Client: The target is the iron donor protein CyaY from Tubulinosematidae: MEKCNFNDSIKETLIKLYEKLFKSPFTSDIDLNNNVLTWKVANIGDYVFNKQSPTKQLWISSPISGPIKFDFVDCKFYNKKSDLFFKKYIRNELSSIKLRHNEK

The starting antibody Fv is: VH: QVQLKESGPGLVAPSQSLSITCTVSGFQLTRYFVNWVRQPPGKGLEWLGMIRLFIKTDYNSALKSRLSISKDNSKSQVFLKMNSLHTDDTARYYCARAGKGSADYWGQGTTLTVSS VL: DIQMTQSPASLSASVGETVTITCRASGNINDEVAWYQQKQGKSPQLLVYYTDFLADGVPSRFSGSGSGTQYSLKINSLQPEDFGSYYCQHDFNEPYTFGGGTKLEIK

Modelled complex:
Amino acid sequence: MEKCNFNDSIKETLIKLYEKLFKSPFTSDIDLNNNVLTWKVANIGDYVFNKQSPTKQLWISSPISGPIKFDFVDCKFYNKKSDLFFKKYIRNELSSIKLRHNEK
Amino acid sequence: QVQLKESGPGLVAPSQSLSITCTVSGFQLTRYFVNWVRQPPGKGLEWLGMIRLFIKTDYNSALKSRLSISKDNSKSQVFLKMNSLHTDDTARYYCARAGKGSADYWGQGTTLTVSS
Amino acid sequence: DIQMTQSPASLSASVGETVTITCRASGNINDEVAWYQQKQGKSPQLLVYYTDFLADGVPSRFSGSGSGTQYSLKINSLQPEDFGSYYCQHDFNEPYTFGGGTKLEIK
């Protein structure tokens, strides 16, 4: 039986996100240290992705859409209020960044 | 300058194993992913796998049971091993750095011929 | 697995013409498409990534476009050095498949 827990799942999620964003054309700088991922997007602002152990959540500060929190549900990160899984949230943010890039 | 260079055996018999070494310079394997890609004579490009920084290596699902990719960061080397070779594994084998975008720098490739 | 269907398989054009090569993904790839040029006997070289970003040193006559599952590489004012093969590739998830290629021949 495969066992998923918050600590392993959040670590894998942040590492995968780091590797995806490192390759992004929009990235001016990116750092992953102590379960905090900081992503600097040129001419837009900074993201922070932060592990929150007491609540078993992924907390995000977005310069575009503001703060959002994701609960750990069935081995995935999900925001009930917006009905978004984390992967979809990231796709939406990248789309918004590309739109702002193209408006210049 | 960013460089990648493949080194392999050239000719191998069917059912034997392939080992190819990719030696890199001008960048650190702790900062960049490396792809392996092959090209049979007169045909297109086939992605084989990609070794990552922190988590597991990605492999072409059709070849996964026969492939192993590893690296030695201190020697700036990436290794491709393929078991149970067939004549249709005859191809030019490339390693390529994954930077911004998919594969921004490529080696010259090394030809493998699988023949009895 | 996501397949990349590239067309045309071959194309002949004259110097100065504009050509377009297309790729269709069998599923959504979030604009994670790259284009490569391979001259005969040489290694592939990256031209475009993330749909429409030019790699360093690539002439501005090359451009990429597309969204969803449909993507294109356009070459304006074709030059003699542009003949060779062109490949698309997605970088969305494993396997990171290539299109079948387009051989561009100069008339």

Consultant: Every structure and binding effect discussed here is inferred by computation, not measured.

Client: Numbering each chain sequentially, what do VH F33K and G99W do together?

Consultant: They are predicted to impair binding severely. In the starting design, VH F33 rests against target E19, and VH G99 grazes target K23. The variant cannot be placed reliably on the target, so its contacts are unknown and neither mutation can be singled out. The starting Fv remains the working design.

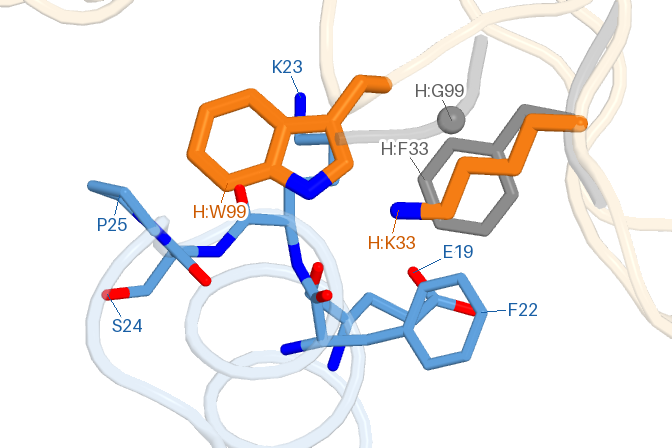
VH F33K and G99W are overlaid on the starting pose, with old side chains gray, new ones orange, and target E19, F22, K23, S24 and P25 blue. Throughout, dashed lines are the polar contacts of just the one model drawn; the text goes by what most predictions agree on, which may be fewer bonds.

Client: What about VH F54Y and G99L with VL D91N?

Consultant: The predicted effect is strongly negative, so the working design stands. Beforehand, VH F54 lies against target I15, VH G99 is near target K23, and VL D91 forms a salt bridge with that lysine. Asparagine lacks the charge for such a bridge, but without a dependable model of the complex, the cause stays open.

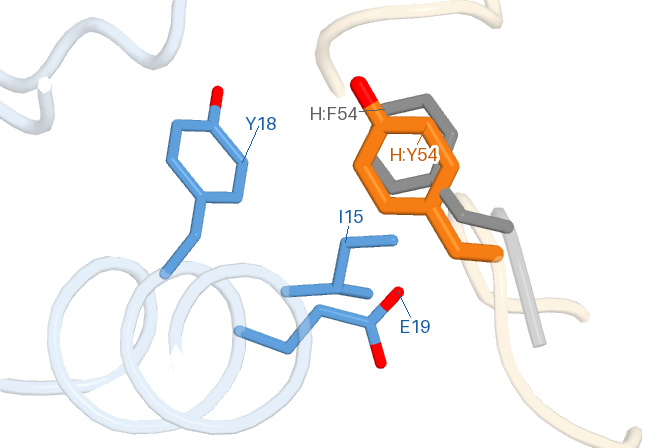
VH F54Y is shown with target I15, Y18 and E19.

Client: How do VH L53V and F54E fare with VL F53L?

Consultant: That variant is far inferior by the score and is dropped. The original side chains all make packing contacts: VH L53 with target Y18, VH F54 with target I15, and VL F53 with target P25, F26 and H101. Shrinking two and charging the third may remove too much nonpolar surface, though no trustworthy binding arrangement emerges to confirm it.

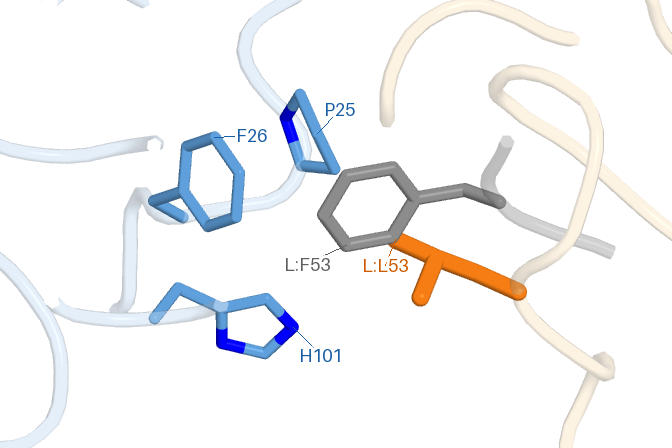
VL F53L appears beside target P25, F26 and H101.

Client: And VL Y50N alone?

Consultant: The modelled interface deteriorates. This CDR-L2 tyrosine spans P25 and F26 in a target loop, whereas asparagine reaches only the proline. A broad aromatic ring probably covers that nonpolar patch better than a short amide does. The working design keeps its tyrosine.

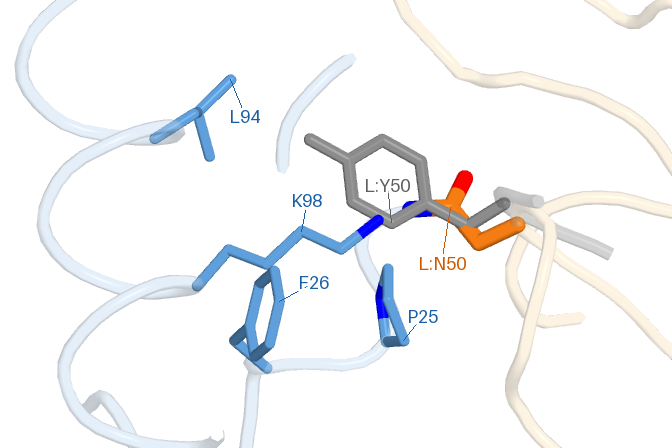
VL Y50N is drawn with target P25, F26, L94 and K98.

Client: What happens with VH Y32T and F54W?

Consultant: The pair is predicted to be tolerated, with no gain, and is not adopted. Threonine in CDR-H1 preserves the contact with target F22. Tryptophan in CDR-H2 loses target I15 and finds no steady partner, and VH I55 leaves target K16. New contacts with target Y18 may compensate: a backbone hydrogen bond from VH R31 and packing by VH F33.

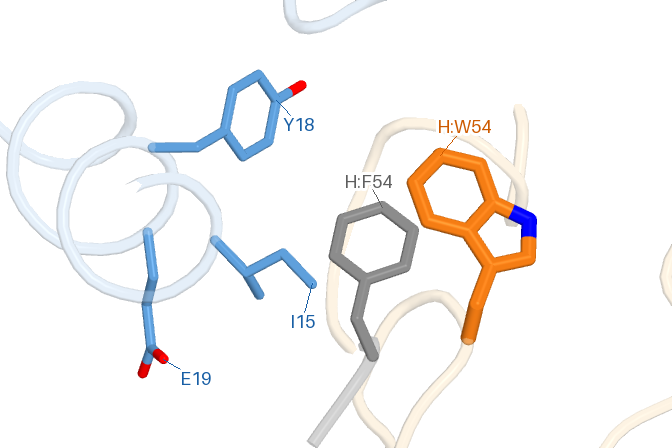
VH F54W is shown alongside target I15, Y18 and E19.

Client: What comes of VH F33Y, R52H and K100I?

Consultant: They are predicted to be very damaging and are discarded. In the working design, VH F33 and R52 both engage target E19, the arginine through a salt bridge, while VH K100 hydrogen bonds to the backbone of target S24 and T27. Histidine is shorter than arginine and mostly neutral, and isoleucine's side chain cannot donate hydrogen bonds. Both polar anchors may therefore suffer, but the variant's placement is too uncertain to tell.

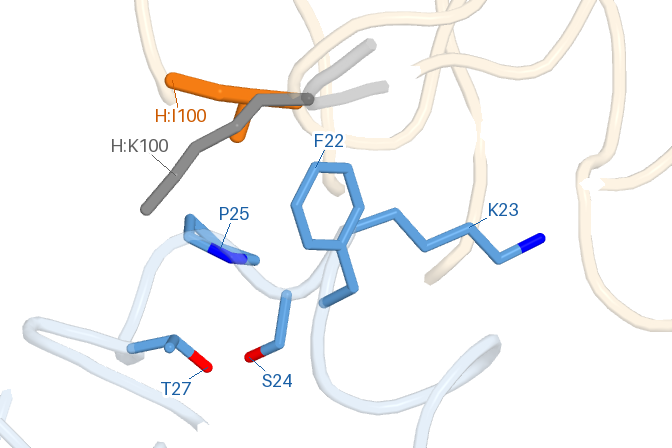
VH K100I is pictured with target F22, K23, S24, P25 and T27.

Client: Suppose VH F54L and G101N are combined with VL Y49F?

Consultant: They are predicted to impair binding and are set aside. VH L54 retains target I15, adding contact with target Y18 and a backbone hydrogen bond to target E19. VL F49 still meets target P25. VH N101 loses glycine's faint touch on target K23, which VH K100 now lies against, and VH L53 replaces VH Y32 on target F22. These contacts do not readily explain the decline.

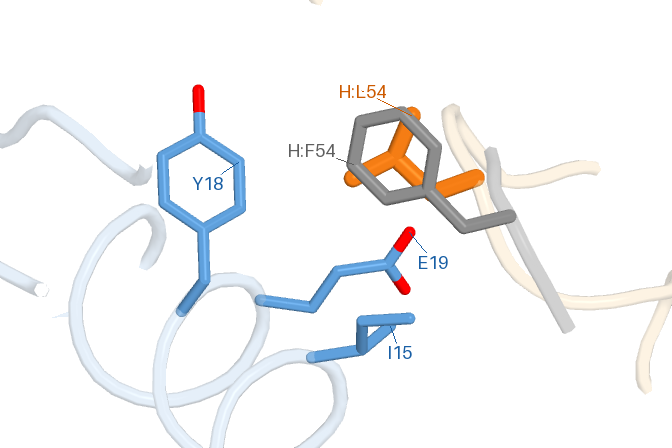
VH F54L appears with target I15, Y18 and E19.

Client: How about VH F33Y, R52K and K100N?

Consultant: The predicted effect is sharply negative, leaving the working design unchanged. Lysine keeps the charge of VH R52 but lacks the forked guanidinium group that pairs well with target E19, and asparagine has less reach than VH K100 toward the target loop. No reliable complex is available to check either idea, and the hydroxyl added at VH 33 could also matter.

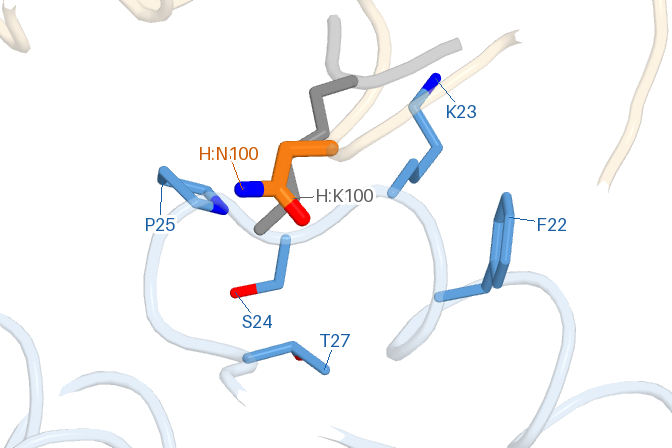
VH K100N is drawn beside target F22, K23, S24, P25 and T27.

Client: What does VL D91L do by itself?

Consultant: It is predicted to be tolerated, without enough benefit to keep. This CDR-L3 position trades its salt bridge with target K23 for a backbone hydrogen bond to the same residue. Meanwhile, VH F33 and L53 take over target F22 from VH Y32, and VH L53 gains a backbone hydrogen bond to target E19. The bridge seems dispensable here, perhaps because those contacts offset it.

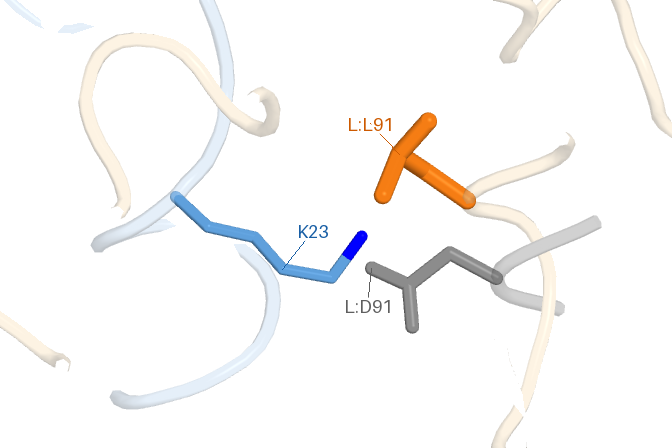
VL D91L is shown with target K23.

Client: And VL D31L?

Consultant: The modelled interface improves, and this becomes the working design. The CDR-L1 aspartate forms a salt bridge with K98 on a target helix, whereas leucine lies against that lysine. Lysine has a long hydrocarbon stem beneath its charged tip, and covering it may be worth more than an ion pair that competes with water.

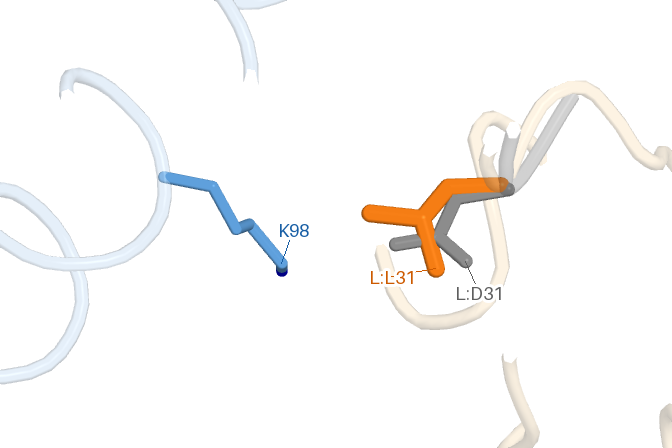
VL D31L appears next to target K98.

Client: What follows from VH R31K and A98Q?

Consultant: Together they are predicted to improve binding, and both join the working design. VH 31 only brushes target F22 with either side chain. In CDR-H3, glutamine just reaches target K23, where alanine has no stable contact. Nearby, VH F33 gains target K23, and VH L53 gains target F22 and a backbone hydrogen bond to target E19, while VH Y32 releases target F22 and VH F54 releases target I15. The benefit may lie in this resettling, but neither mutation can claim it alone.

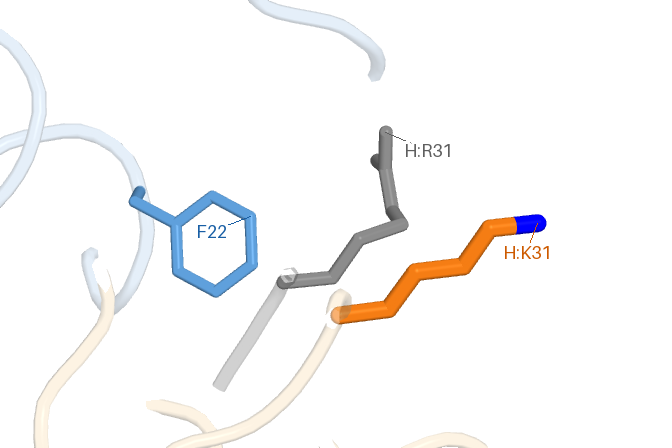
VH R31K is pictured beside target F22.

Client: How do VH Q98E, G101S and S102G perform?

Consultant: This variant is superior by the score, so all three are carried forward. VH E98 turns glutamine's glancing contact into packing and a salt bridge with target K23. VH S101 keeps glycine's backbone-to-backbone hydrogen bond with that lysine, and VH 102 has no lasting target contact either way. Packing is lost between VH R52 and target E19, and between VH K100 and target S24. The new charge pair is a plausible cause, though it is not isolated.

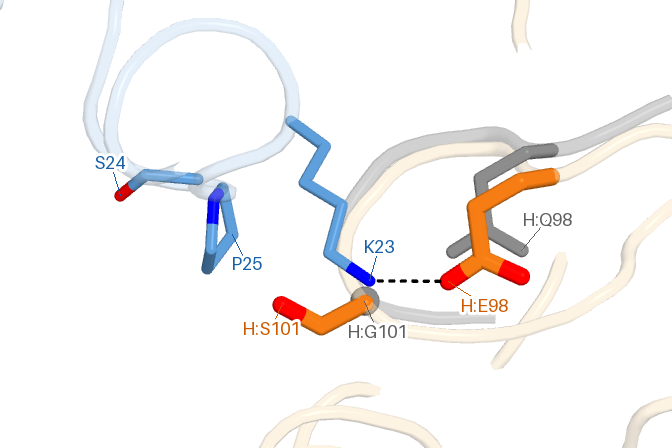
VH G101S and Q98E are shown with target K23, S24 and P25.

Client: What about VH K100N with A103F?

Consultant: The pair is predicted to be damaging and is not kept. VH 100 shifts from target P25 to K23, while VH 103 makes no steady contact before or after. VH F33 and S101 lose their hold on target K23, and VL N30 loses a hydrogen bond to target S95. Added contacts from VL D91 to target K23 and from VH R52 to target E19 apparently fail to compensate.

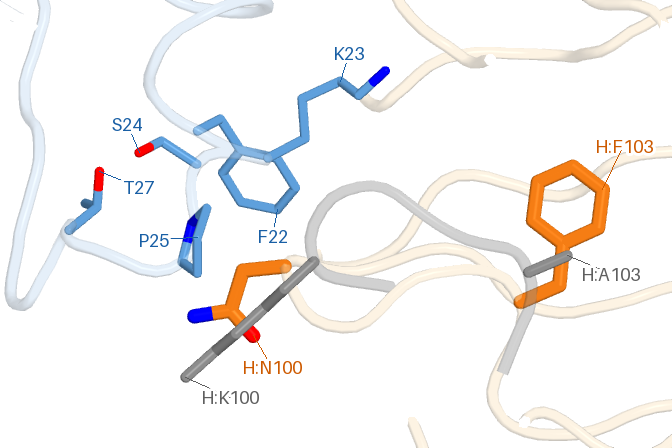
VH K100N and A103F are drawn with target F22, K23, S24, P25 and T27.

Client: And VH F54N together with VL L31D and Y49L?

Consultant: The modelled interface deteriorates greatly, so the working design stays. VH F54 by now lies against target Y18 and E19, with a backbone hydrogen bond to the latter, whereas asparagine merely skims target I15. Its neighbours loosen too, with VH L53 losing target E19 and F22, and VH I55 losing target I15. VL D31 restores the salt bridge to target K98, VL Y50 gains a backbone hydrogen bond to that lysine, and the framework residue VL L49 retains target P25. Weaker CDR-H2 packing and reversal of the helpful leucine probably both contribute.

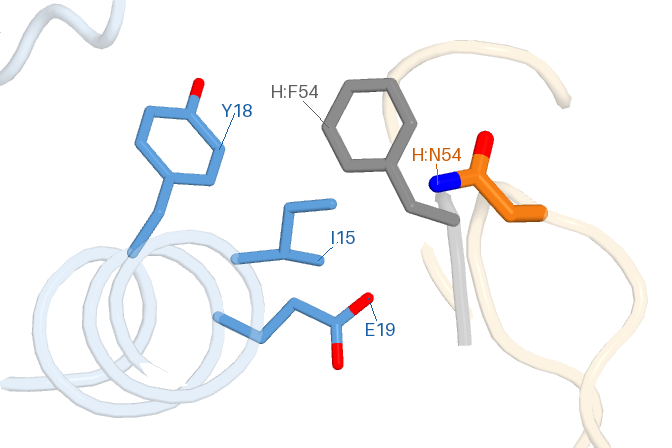
VH F54N appears alongside target I15, Y18 and E19.

Client: What does VH K100N do alone?

Consultant: The predicted effect is roughly neutral, and the working design retains lysine. Asparagine exchanges target P25 for packing against target K23 and a hydrogen bond to the backbone of target T27. That may balance the lost contacts of VH S101, VL N30 and VL Y50 with target K23, S95 and K98, respectively. It also suggests that the earlier pair's decline involves VH A103F, alone or in combination.

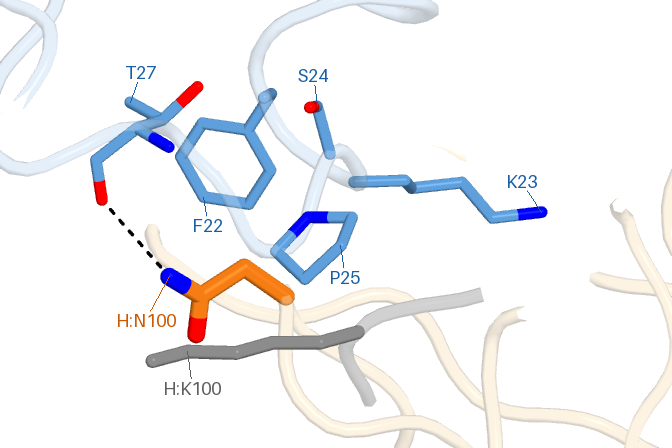
VH K100N is shown near target F22, K23, S24, P25 and T27.

Client: How does VH G99F fare with VL T51A?

Consultant: The variant is about level by the score and is not adopted. Phenylalanine gives up glycine's slight contact with target K23, VL 51 has no steady partner either way, and VH K100 gains a backbone-to-backbone hydrogen bond with target K23. A large residue thus appears to fit at VH 99 in this background, so the earlier tryptophan and leucine results cannot simply be blamed on bulk.

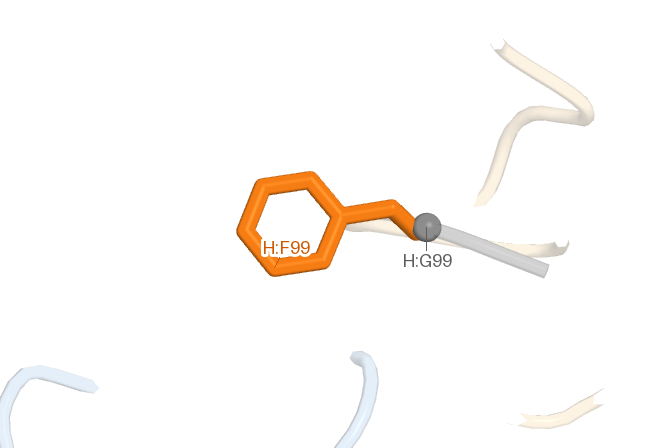
VH G99F is shown with no target residue close enough to draw.

Client: What happens with VH K100V plus VL F53L and F92G?

Consultant: They are predicted to impair binding greatly and are rejected. VL F53 covers target F26, K98 and H101, but leucine meets only target P25. Valine replaces the packing of VH K100 against target P25 with faint contacts along target K23 to P25. VL 92 still grazes target K20 but no longer R91. VL D91 loses its salt bridge to target K23, although it and VL Y96 gain hydrogen bonds there, and VH F33 and VL N30 lose target F22 and S95, respectively. Both variants containing VL F53L fare badly, which hints that the ring matters without proving it.

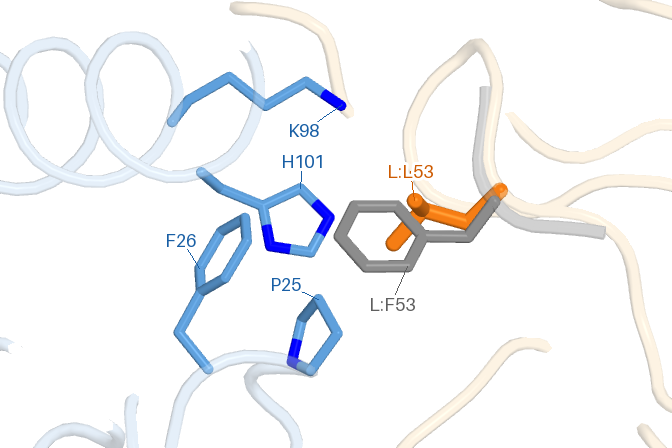
VL F53L is pictured with target P25, F26, K98 and H101.

Client: Which design is best overall?

Consultant: It is the working design carrying VH R31K, A98E, G101S and S102G with VL D31L. It is far superior to the start by the score, and its interface is predicted with confidence. Its sequence is: VH: QVQLKESGPGLVAPSQSLSITCTVSGFQLTKYFVNWVRQPPGKGLEWLGMIRLFIKTDYNSALKSRLSISKDNSKSQVFLKMNSLHTDDTARYYCAREGKSGADYWGQGTTLTVSS VL: DIQMTQSPASLSASVGETVTITCRASGNINLEVAWYQQKQGKSPQLLVYYTDFLADGVPSRFSGSGSGTQYSLKINSLQPEDFGSYYCQHDFNEPYTFGGGTKLEIK

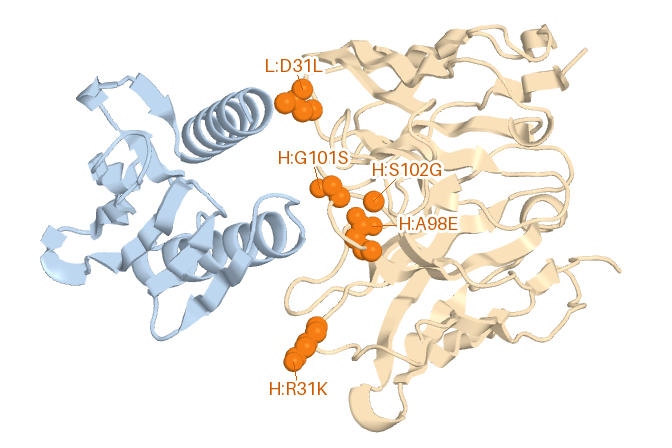
The whole final complex shows the target in pale blue and the binder in pale orange, with side chains that differ from the start as orange spheres.

Client: So what does this target want from a binder?

Consultant: The predictions favor nonpolar packing flanked by matched charges. Along the target helix from I15 to K23, that means aromatic or aliphatic residues at VH F33, L53, F54 and I55, with VH R52 pairing with target E19 and VL E32 with target K20. Target K23 takes a backbone hydrogen bond from VH S101 and salt bridges from VH E98 and VL D91, though the latter looks replaceable in the starting design.

Around target P25, F26, K98 and H101, the predictions favor rings at VL Y49, Y50 and F53, with the clearest evidence for Y50. They prefer leucine to aspartate at VL 31, against target K98, while VL D52 supplies that lysine's charge partner. They argue against a short polar residue at VL 50 and, less certainly because those mutations come in groups, against shrinking VL F53, putting asparagine or glutamate at VH 54, or replacing VH F33 and R52 together.